The target was a cysteine-rich CPCC protein from Gammaproteobacteria.

Target sequence: MFLDMREESRTVECPCCGYICLKSGEYGEICQICYWEYDEEVEFRGTNPSVLNHGLTLIEARNNFDQFGACEERLVQYCLPPEARKEYKHVSET

Starting nanobody, numbered sequentially along the chain: QVQLVESGGGLVQAGGSLRLSCAASGSISNVHRIGWYRQAPGKQRELVAVITIFGLANYADSVEGRSTISSDNAKNTVYLQLSSLKPEDTAVYYCNAVIPDEDEPGGYDTYWGQGTQVTVSS

Co-folded model of the target and the binder:
């Protein structure tokens, strides 16, 4: 099994950070910017705990991104740094 | 490159127990997550249990209360203890690991084992 995170265009919005940085938005895809793991069960309401994201709700993860630059402070070191994020569009830029 | 090798599958009677092992060829102390999926004939692959980078265990509803996932980081091995087995647990069980790329911020790699068959007879 092979995963290539940069092989195809990234056209799907990450619901945590708002960057258009996901390839497919399928269950378990990890956002390179904030390290949120896509979990369609939590996308619409934002108040359900996500099993894939350590029990975080999407609302909590968004607040963490605003404060720390990652969906969870402990993951900051794995995330794409701010200067590299300019290669991706953010929904606020439209 | 990490290789994952599963073992411990086999034929077991309903109500019985099995312990599955996943041996990794490298360190698992920094995985984002490592754990187990399964696939029964004619069905989609489904999550069973994972251990996250924070050491927390997460279980699918179908096995919660009947399974325990654990790791031995010194041996680079993850274990899945299954108990109270049912015929519905019959599947190929796959080890899966997601590991952040140390050299490419935001990057990660996903690894799968070849699978081990678990068959539960009535």
């Amino acid at each position: 099994m092979f995963l290539d995170m940069r092989e195809e265009s990234r056209t799907v919005e990450c619901p945590c950070c708002g960057y258009i940085c996901l390839k497919s938005g399928e269950y378990g895809e990890i956002c390179q910017i904030c390290y949120w793991e896509y979990d369609e069960e939590v996308e619409f309401r934002g108040t359900n705990p996500s099993v894939l994201n350590h029990g975080l709700t999407l609302i909590e993860a968004r607040n963490n991104f605003d404060q720390f630059g990652a969906c969870e402070e402990r993951l900051v070191q794995y995330c794409l740094p701010p200067e590299a994020r300019k290669e991706y569009k953010h929904v606020s830029e439209t | 490159q990490v290789q994952l090798v599963e073992s411990g599958g086999g034929l077991v009677q309903a109500g019985g127990s099995l312990r599955l092992s996943c041996a990794a060829s490298g360190s698992i102390s920094n995985v984002h997550r490592i754990g187990w999926y399964r696939q029964a004939p004619g069905k989609q692959r489904e999550l069973v249990a994972v251990i996250t980078i924070f050491g927390l265990a997460n279980y699918a509803d179908s096995v919660e209360g009947r399974s325990t996932i654990s790791s031995d980081n010194a041996k680079n091995t993850v274990y899945l203890q299954l108990s109270s087995l049912k015929p519905e647990d019959t599947a190929v069980y796959y080890c899966n690991a997601v590991i952040p790329d140390e050299d490419e911020p935001g990057g990660y790699d996903t690894y799968w084992g070849q699978g081990t068959q678990v068959t539960v007879s009535s």

All structures and outcomes here were computed by a structure prediction model, and none has been tested experimentally.

The first trial, R33T+Y108A, ranked far worse than the starting design, which remained the baseline. The binder's R33 in CDR1 had formed a salt bridge with target E37, while Y108 in CDR3 had rested against target I30 and hydrogen-bonded to its backbone. The variant could not be placed reliably. Threonine is short and uncharged and alanine has no ring, so either loss could have been responsible.

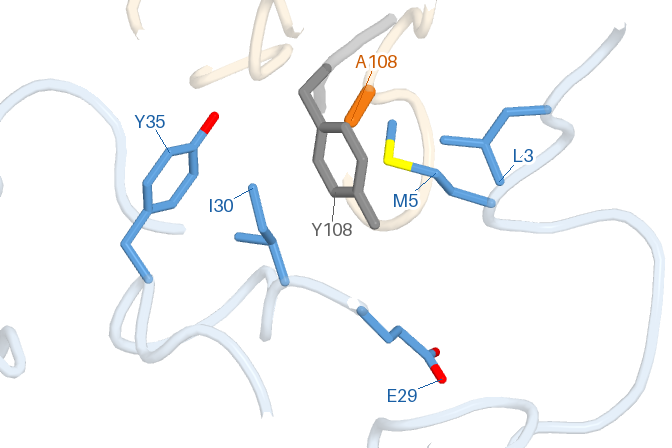
Y108A near target E29, I30 and Y35, with the variant laid onto the earlier pose (old side chain gray, new one orange, target residues blue). Only one of the repeated predictions is pictured each time, with dashes for its possible hydrogen bonds; a bond that most other predictions lack is treated as absent in the text.

N58F, in CDR2, left the ranking about the same and was not kept. Asparagine had hydrogen-bonded to the backbone of target V51, whereas phenylalanine lay against target V51, H54 and G55. Elsewhere, contacts such as binder H32 with target I30 disappeared, perhaps offsetting the added surface.

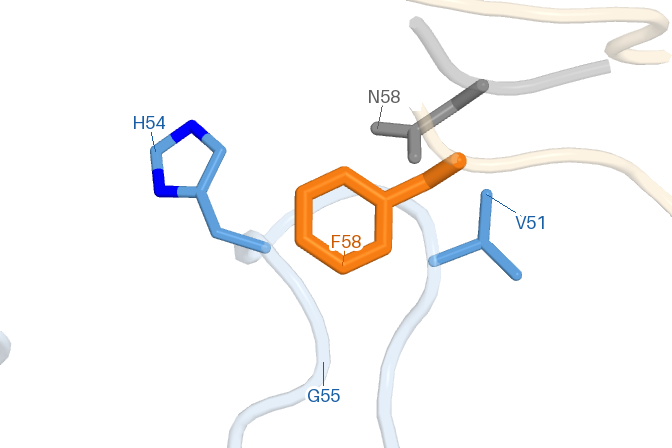
N58F beside target V51, H54 and G55.

The calculation disfavored F54L+G106S. In CDR2, leucine reached the same target residues as phenylalanine had: H54, R74 and L75. In CDR3, the backbone of G106 had hydrogen-bonded to target Q32 and Y78, but serine merely touched target L80. The binder shifted, and its P100 and P105 lost target Y78 and P81. This suggested that the loop needed glycine's small size or flexibility, although the two substitutions were not separated.

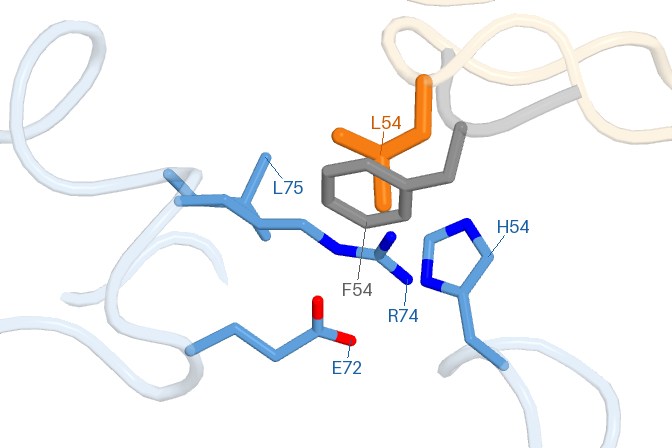
F54L among target H54, R74 and L75.

G107D+Y108F was far inferior by the score and gave no trustworthy pose. The backbone of G107 had hydrogen-bonded to target Y35, and aspartate added bulk and charge there. Phenylalanine retained the ring of Y108 but lacked a hydroxyl to bond with the backbone of target I30. Either change might have unsettled CDR3.

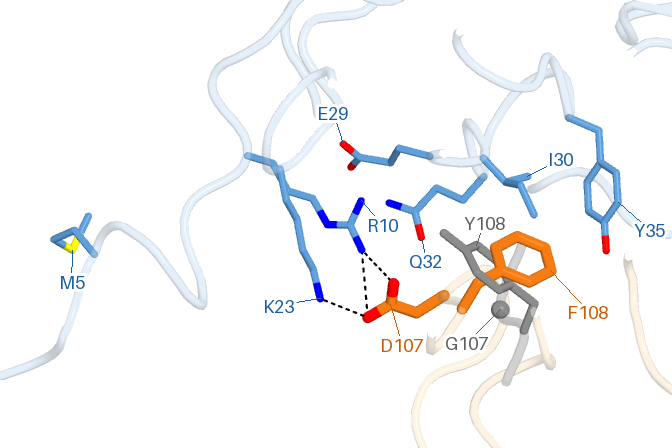
G107D+Y108F near target I30, Q32 and Y35.

N58L was neither favored nor disfavored, so the baseline stood. Leucine exchanged the hydrogen bond to target V51 for nonpolar contact with target V51 and H54. As with phenylalanine, the trade appeared to be roughly even.

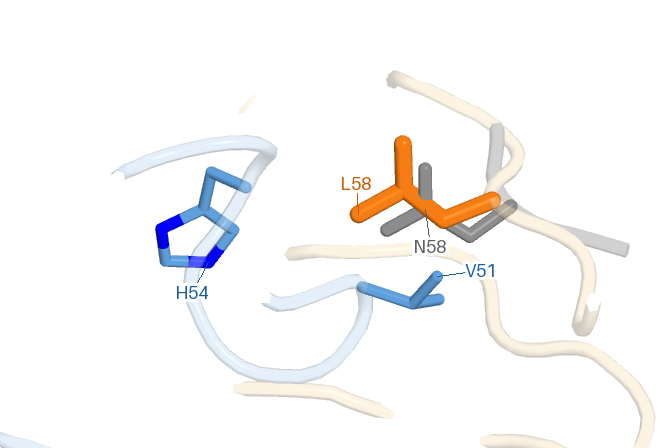
N58L beside target V51 and H54.

F54A+Y108I was expected to hurt, and the binder's position became uncertain. Alanine removed the ring that had met target H54, R74 and L75, while isoleucine could not reproduce tyrosine's hydrogen bond to target I30. Aromatic contacts in both CDR2 and CDR3 were given up at once, leaving their separate costs unknown.

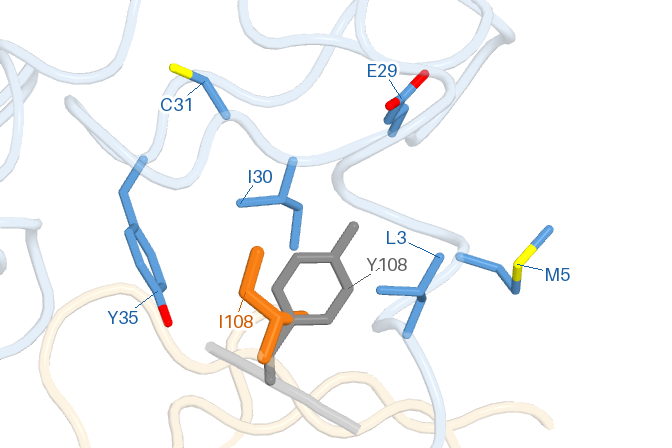
Y108I near target E29, I30 and Y35.

N58Q+G106N also ranked worse. Glutamine touched target H54 in place of bonding to V51. N106 hydrogen-bonded to the backbone of target Y78 and lay along Y78, C79 and L80, but the glycine's bond to target Q32 was gone. The binder moved, gaining a salt bridge from its E104 to target R10 while its H32 lost target I30 and L75. Since position 58 had tolerated other changes, replacing the glycine seemed the likelier cause.

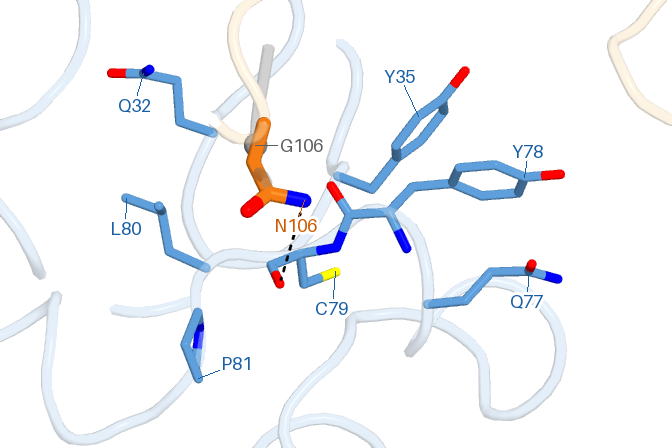
G106N alongside target Y78, C79 and L80.

H32Y+Y108H was superior by the score and became the baseline. In CDR1, tyrosine met the same target residues as histidine had, I30, Y35 and L75, and its larger ring may have covered this hydrophobic patch better. H108 stayed against target I30 without the hydrogen bond. The binder's framework Y37 gained contact with target L52, while G107 lost its bond to target Y35. Neither substitution could be credited alone, but the hydrogen bond at 108 was evidently dispensable in this setting.

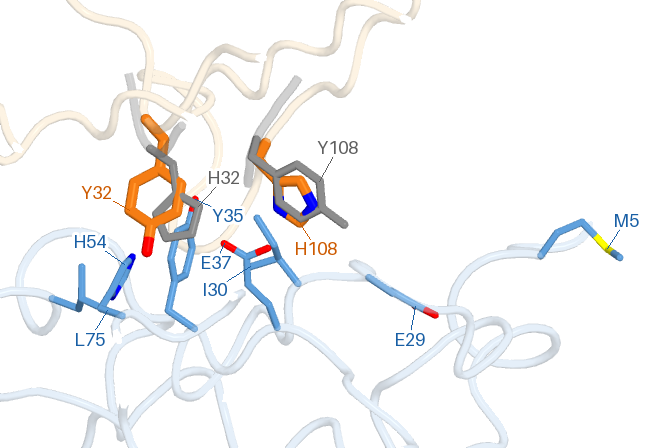
H32Y+Y108H with target I30, Y35 and L75.

Y32W+P100F ranked below the new baseline. Tryptophan kept target L75 and reached target H54, but left I30 and Y35. In CDR3, phenylalanine extended proline's contact with target Y78 to Y35 and L75. Meanwhile, binder Y37 lost target Y27 and L52. Two enlarged rings may have been too much for the same patch, displacing useful contacts as they made new ones.

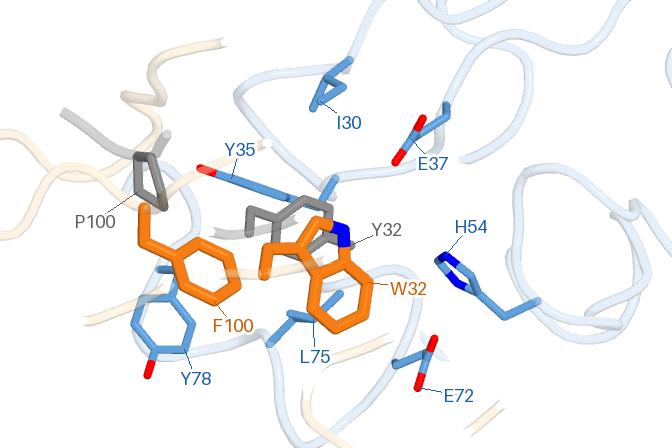
Y32W+P100F among target I30, Y35, H54, L75 and Y78.

The calculation went against Y59F+V98L as well. Y59 in CDR2 had only grazed target V51, whereas V98 in CDR3 had sat against target I30. Neither replacement held a consistent contact. The binder shifted and its Y32 lost target I30 and Y35, possibly because the longer leucine did not fit where valine had, though a contribution from Y59F could not be excluded.

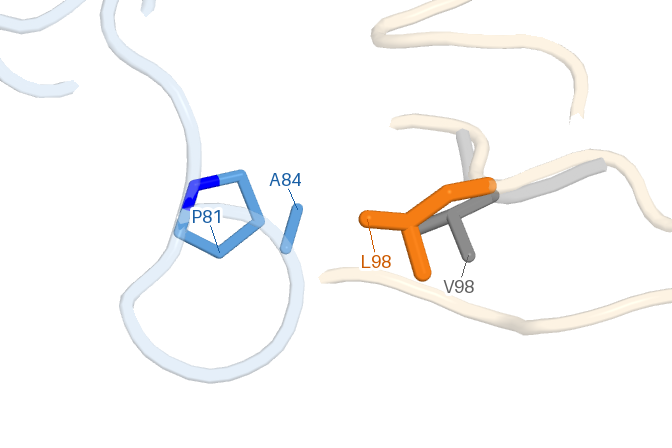
V98L with target P81 and A84, with the old binder laid onto the new pose.

I53E, in CDR2, was inferior by the score. Isoleucine had brushed target Y78, and glutamate only brushed Y78 and R74, forming no salt bridge with the arginine. Several binder residues gained contact with target H54, but binder Y32 lost target I30 and binder F54 lost target L75. A charge without a good partner probably suited this largely nonpolar neighborhood poorly.

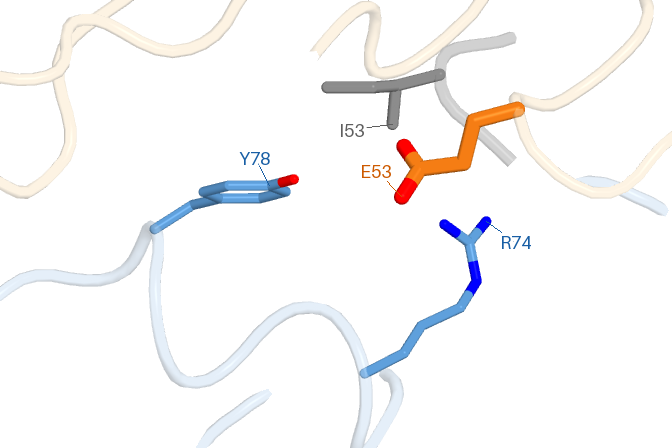
I53E near target R74 and Y78.

L56E+H108Y was favored, and both substitutions were carried forward. L56 in CDR2 had made no lasting contact, but glutamate there formed a salt bridge with target R74, which it had not managed from position 53. The restored Y108 recovered its hydrogen bond to the backbone of target I30 and lay against I30 and Q32. Binder Y32 also reached target Y78. Both the charge pair and the recovered bond plausibly contributed.

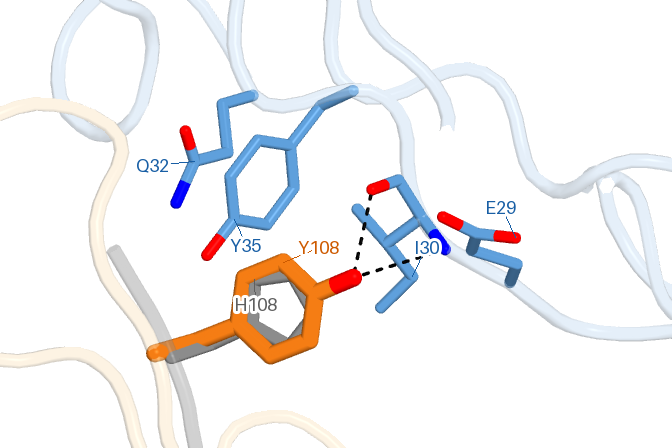
H108Y beside target I30, Q32 and Y35.

P105F+G107D made no appreciable difference to the ranking and was not adopted. Proline had rested on target P81, while phenylalanine only skimmed the target from Q77 to P81. Aspartate hydrogen-bonded to target Q32, where glycine had made just a slight contact. A small gain may have balanced a small loss. G107D was thus tolerable here, despite its poor showing alongside Y108F in the starting design.

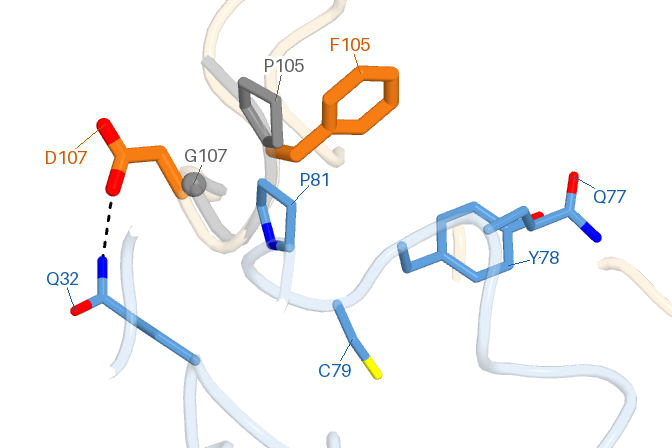
P105F+G107D near target Q32, Y78 and P81.

R33S+Y59R was strongly disfavored, with no dependable placement of the binder. In the baseline, R33 had both paired with target E37 and hydrogen-bonded to the backbone of target G28. Serine had neither the charge nor the reach to do the same. Because Y59 had been marginal at the interface, and the earlier pair that removed R33 had also fared very poorly, the lost arginine was the main suspect.

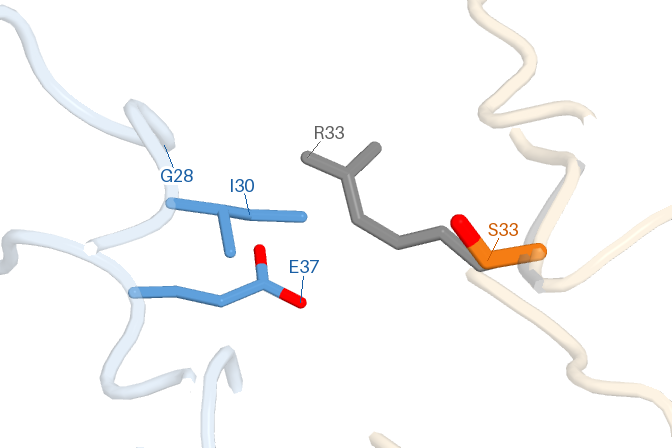
R33S near target G28, I30 and E37, with the variant laid onto the earlier pose.

F54Q+G106S ranked far worse, and the binder took up a different pose. Phenylalanine had lain against target R74 and L75, but the polar glutamine found no stable partner. Serine touched target Y78 without the backbone-to-backbone hydrogen bond that glycine had made. The drop was larger than for F54L+G106S, consistent with a need for hydrophobic bulk at binder position 54, although the baselines differed.

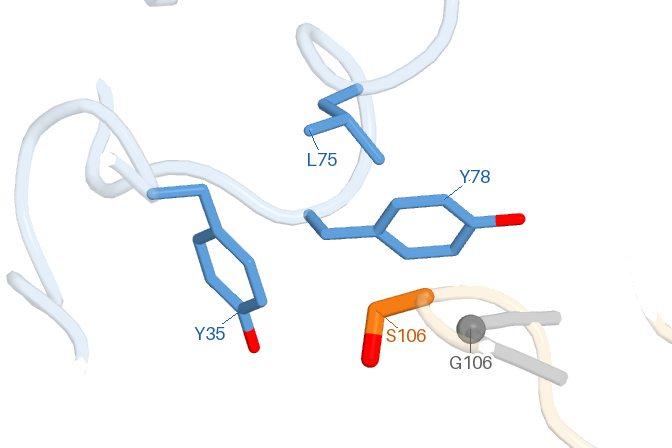
G106S near target Y35, L75 and Y78, with the old binder laid onto the new pose.

Y59F+Y108M was expected to hurt. F59 grazed target V51 much as tyrosine had. Methionine touched target I30, Q32 and Y35 but could not keep the hydrogen bond to I30. Elsewhere, binder Y32, L47 and P105 lost target Y78, Y27 and P81, respectively. A flexible chain may have steadied CDR3 less well than a ring, though Y59F was also shared with an earlier disfavored pair.

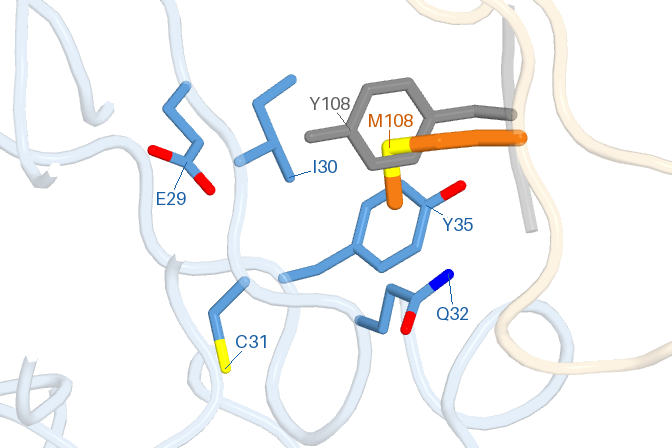
Y108M beside target I30, Q32 and Y35.

N58F, repeated on the current baseline, again ranked about level and was left out. Asparagine by then made only glancing contact with target V51 and H54, and phenylalanine settled against H54. Added contact at this spot once more brought no clear predicted benefit.

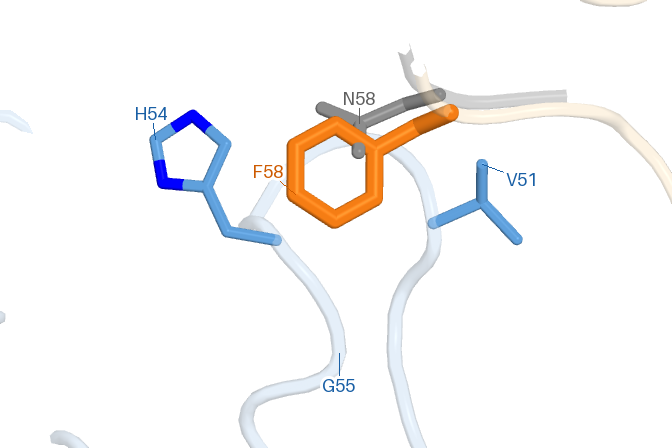
N58F near target V51, H54 and G55 in the later design.

P100I ranked better and was kept. Proline had touched target Y78, whereas isoleucine contacted both Y78 and Y35, and the backbone of binder G106 gained a hydrogen bond to target Y35. As the only substitution, it accounted for the improvement. Its branched hydrophobic side chain probably filled the space by the two tyrosines without the crowding suspected for Y32W+P100F, and removing proline may also have let the loop adjust.

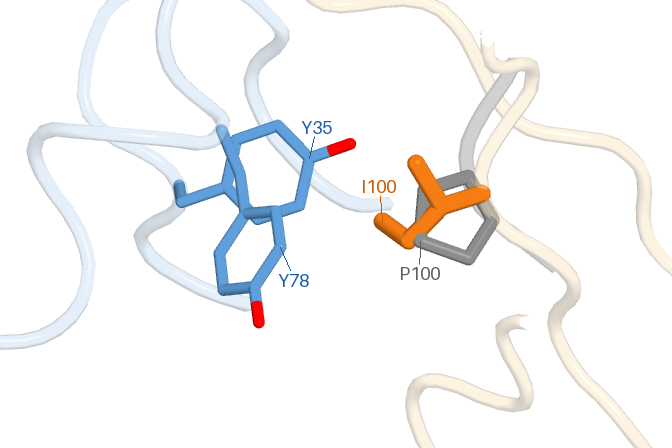
P100I beside target Y35 and Y78.

The best design overall therefore carried H32Y+L56E+P100I, with position 108 back at its original tyrosine. It ranked far better than the start, and its interface was predicted with confidence.

Final sequence: QVQLVESGGGLVQAGGSLRLSCAASGSISNVYRIGWYRQAPGKQRELVAVITIFGEANYADSVEGRSTISSDNAKNTVYLQLSSLKPEDTAVYYCNAVIIDEDEPGGYDTYWGQGTQVTVSS

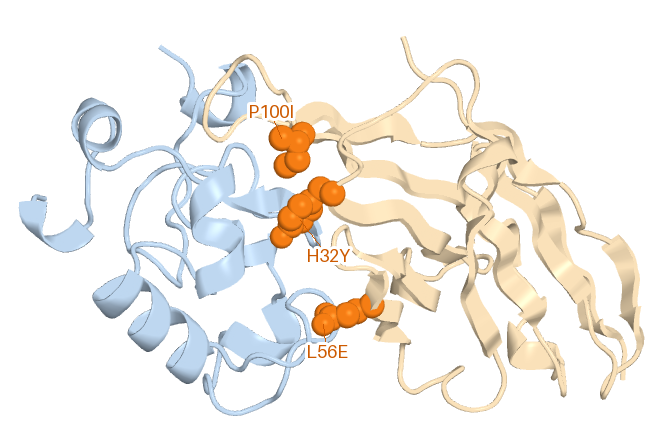
The final complex, with the target pale blue, the binder pale orange and the side chains that differ from the start as orange spheres.

For this target, the predictions favored well-fitted hydrophobic coverage of I30, Y35, L75 and Y78. The binder supplied it with tyrosine at 32, phenylalanine at 54, and branched aliphatic side chains at 53, 98 and 100, while its framework Y37 and L47 covered target Y27, V51 and L52. The preferred charges had specific partners: arginine at 33 for target E37 and glutamate at 56 for target R74. In CDR3, the best design used glycine at 106 for backbone hydrogen bonds to target Y35 and Y78, and tyrosine at 108 for contact and a hydrogen bond with target I30. Position 58 offered little to gain.

The predictions argued against glutamate at 53. They also disfavored shortening R33, replacing F54 or G106, putting a nonaromatic residue at 108, and enlarging Y32 or V98, though these lessons came from paired substitutions and were less certain. Extra contacts were not enough in themselves, and variants that pulled binder position 32 away from target I30 were never favored.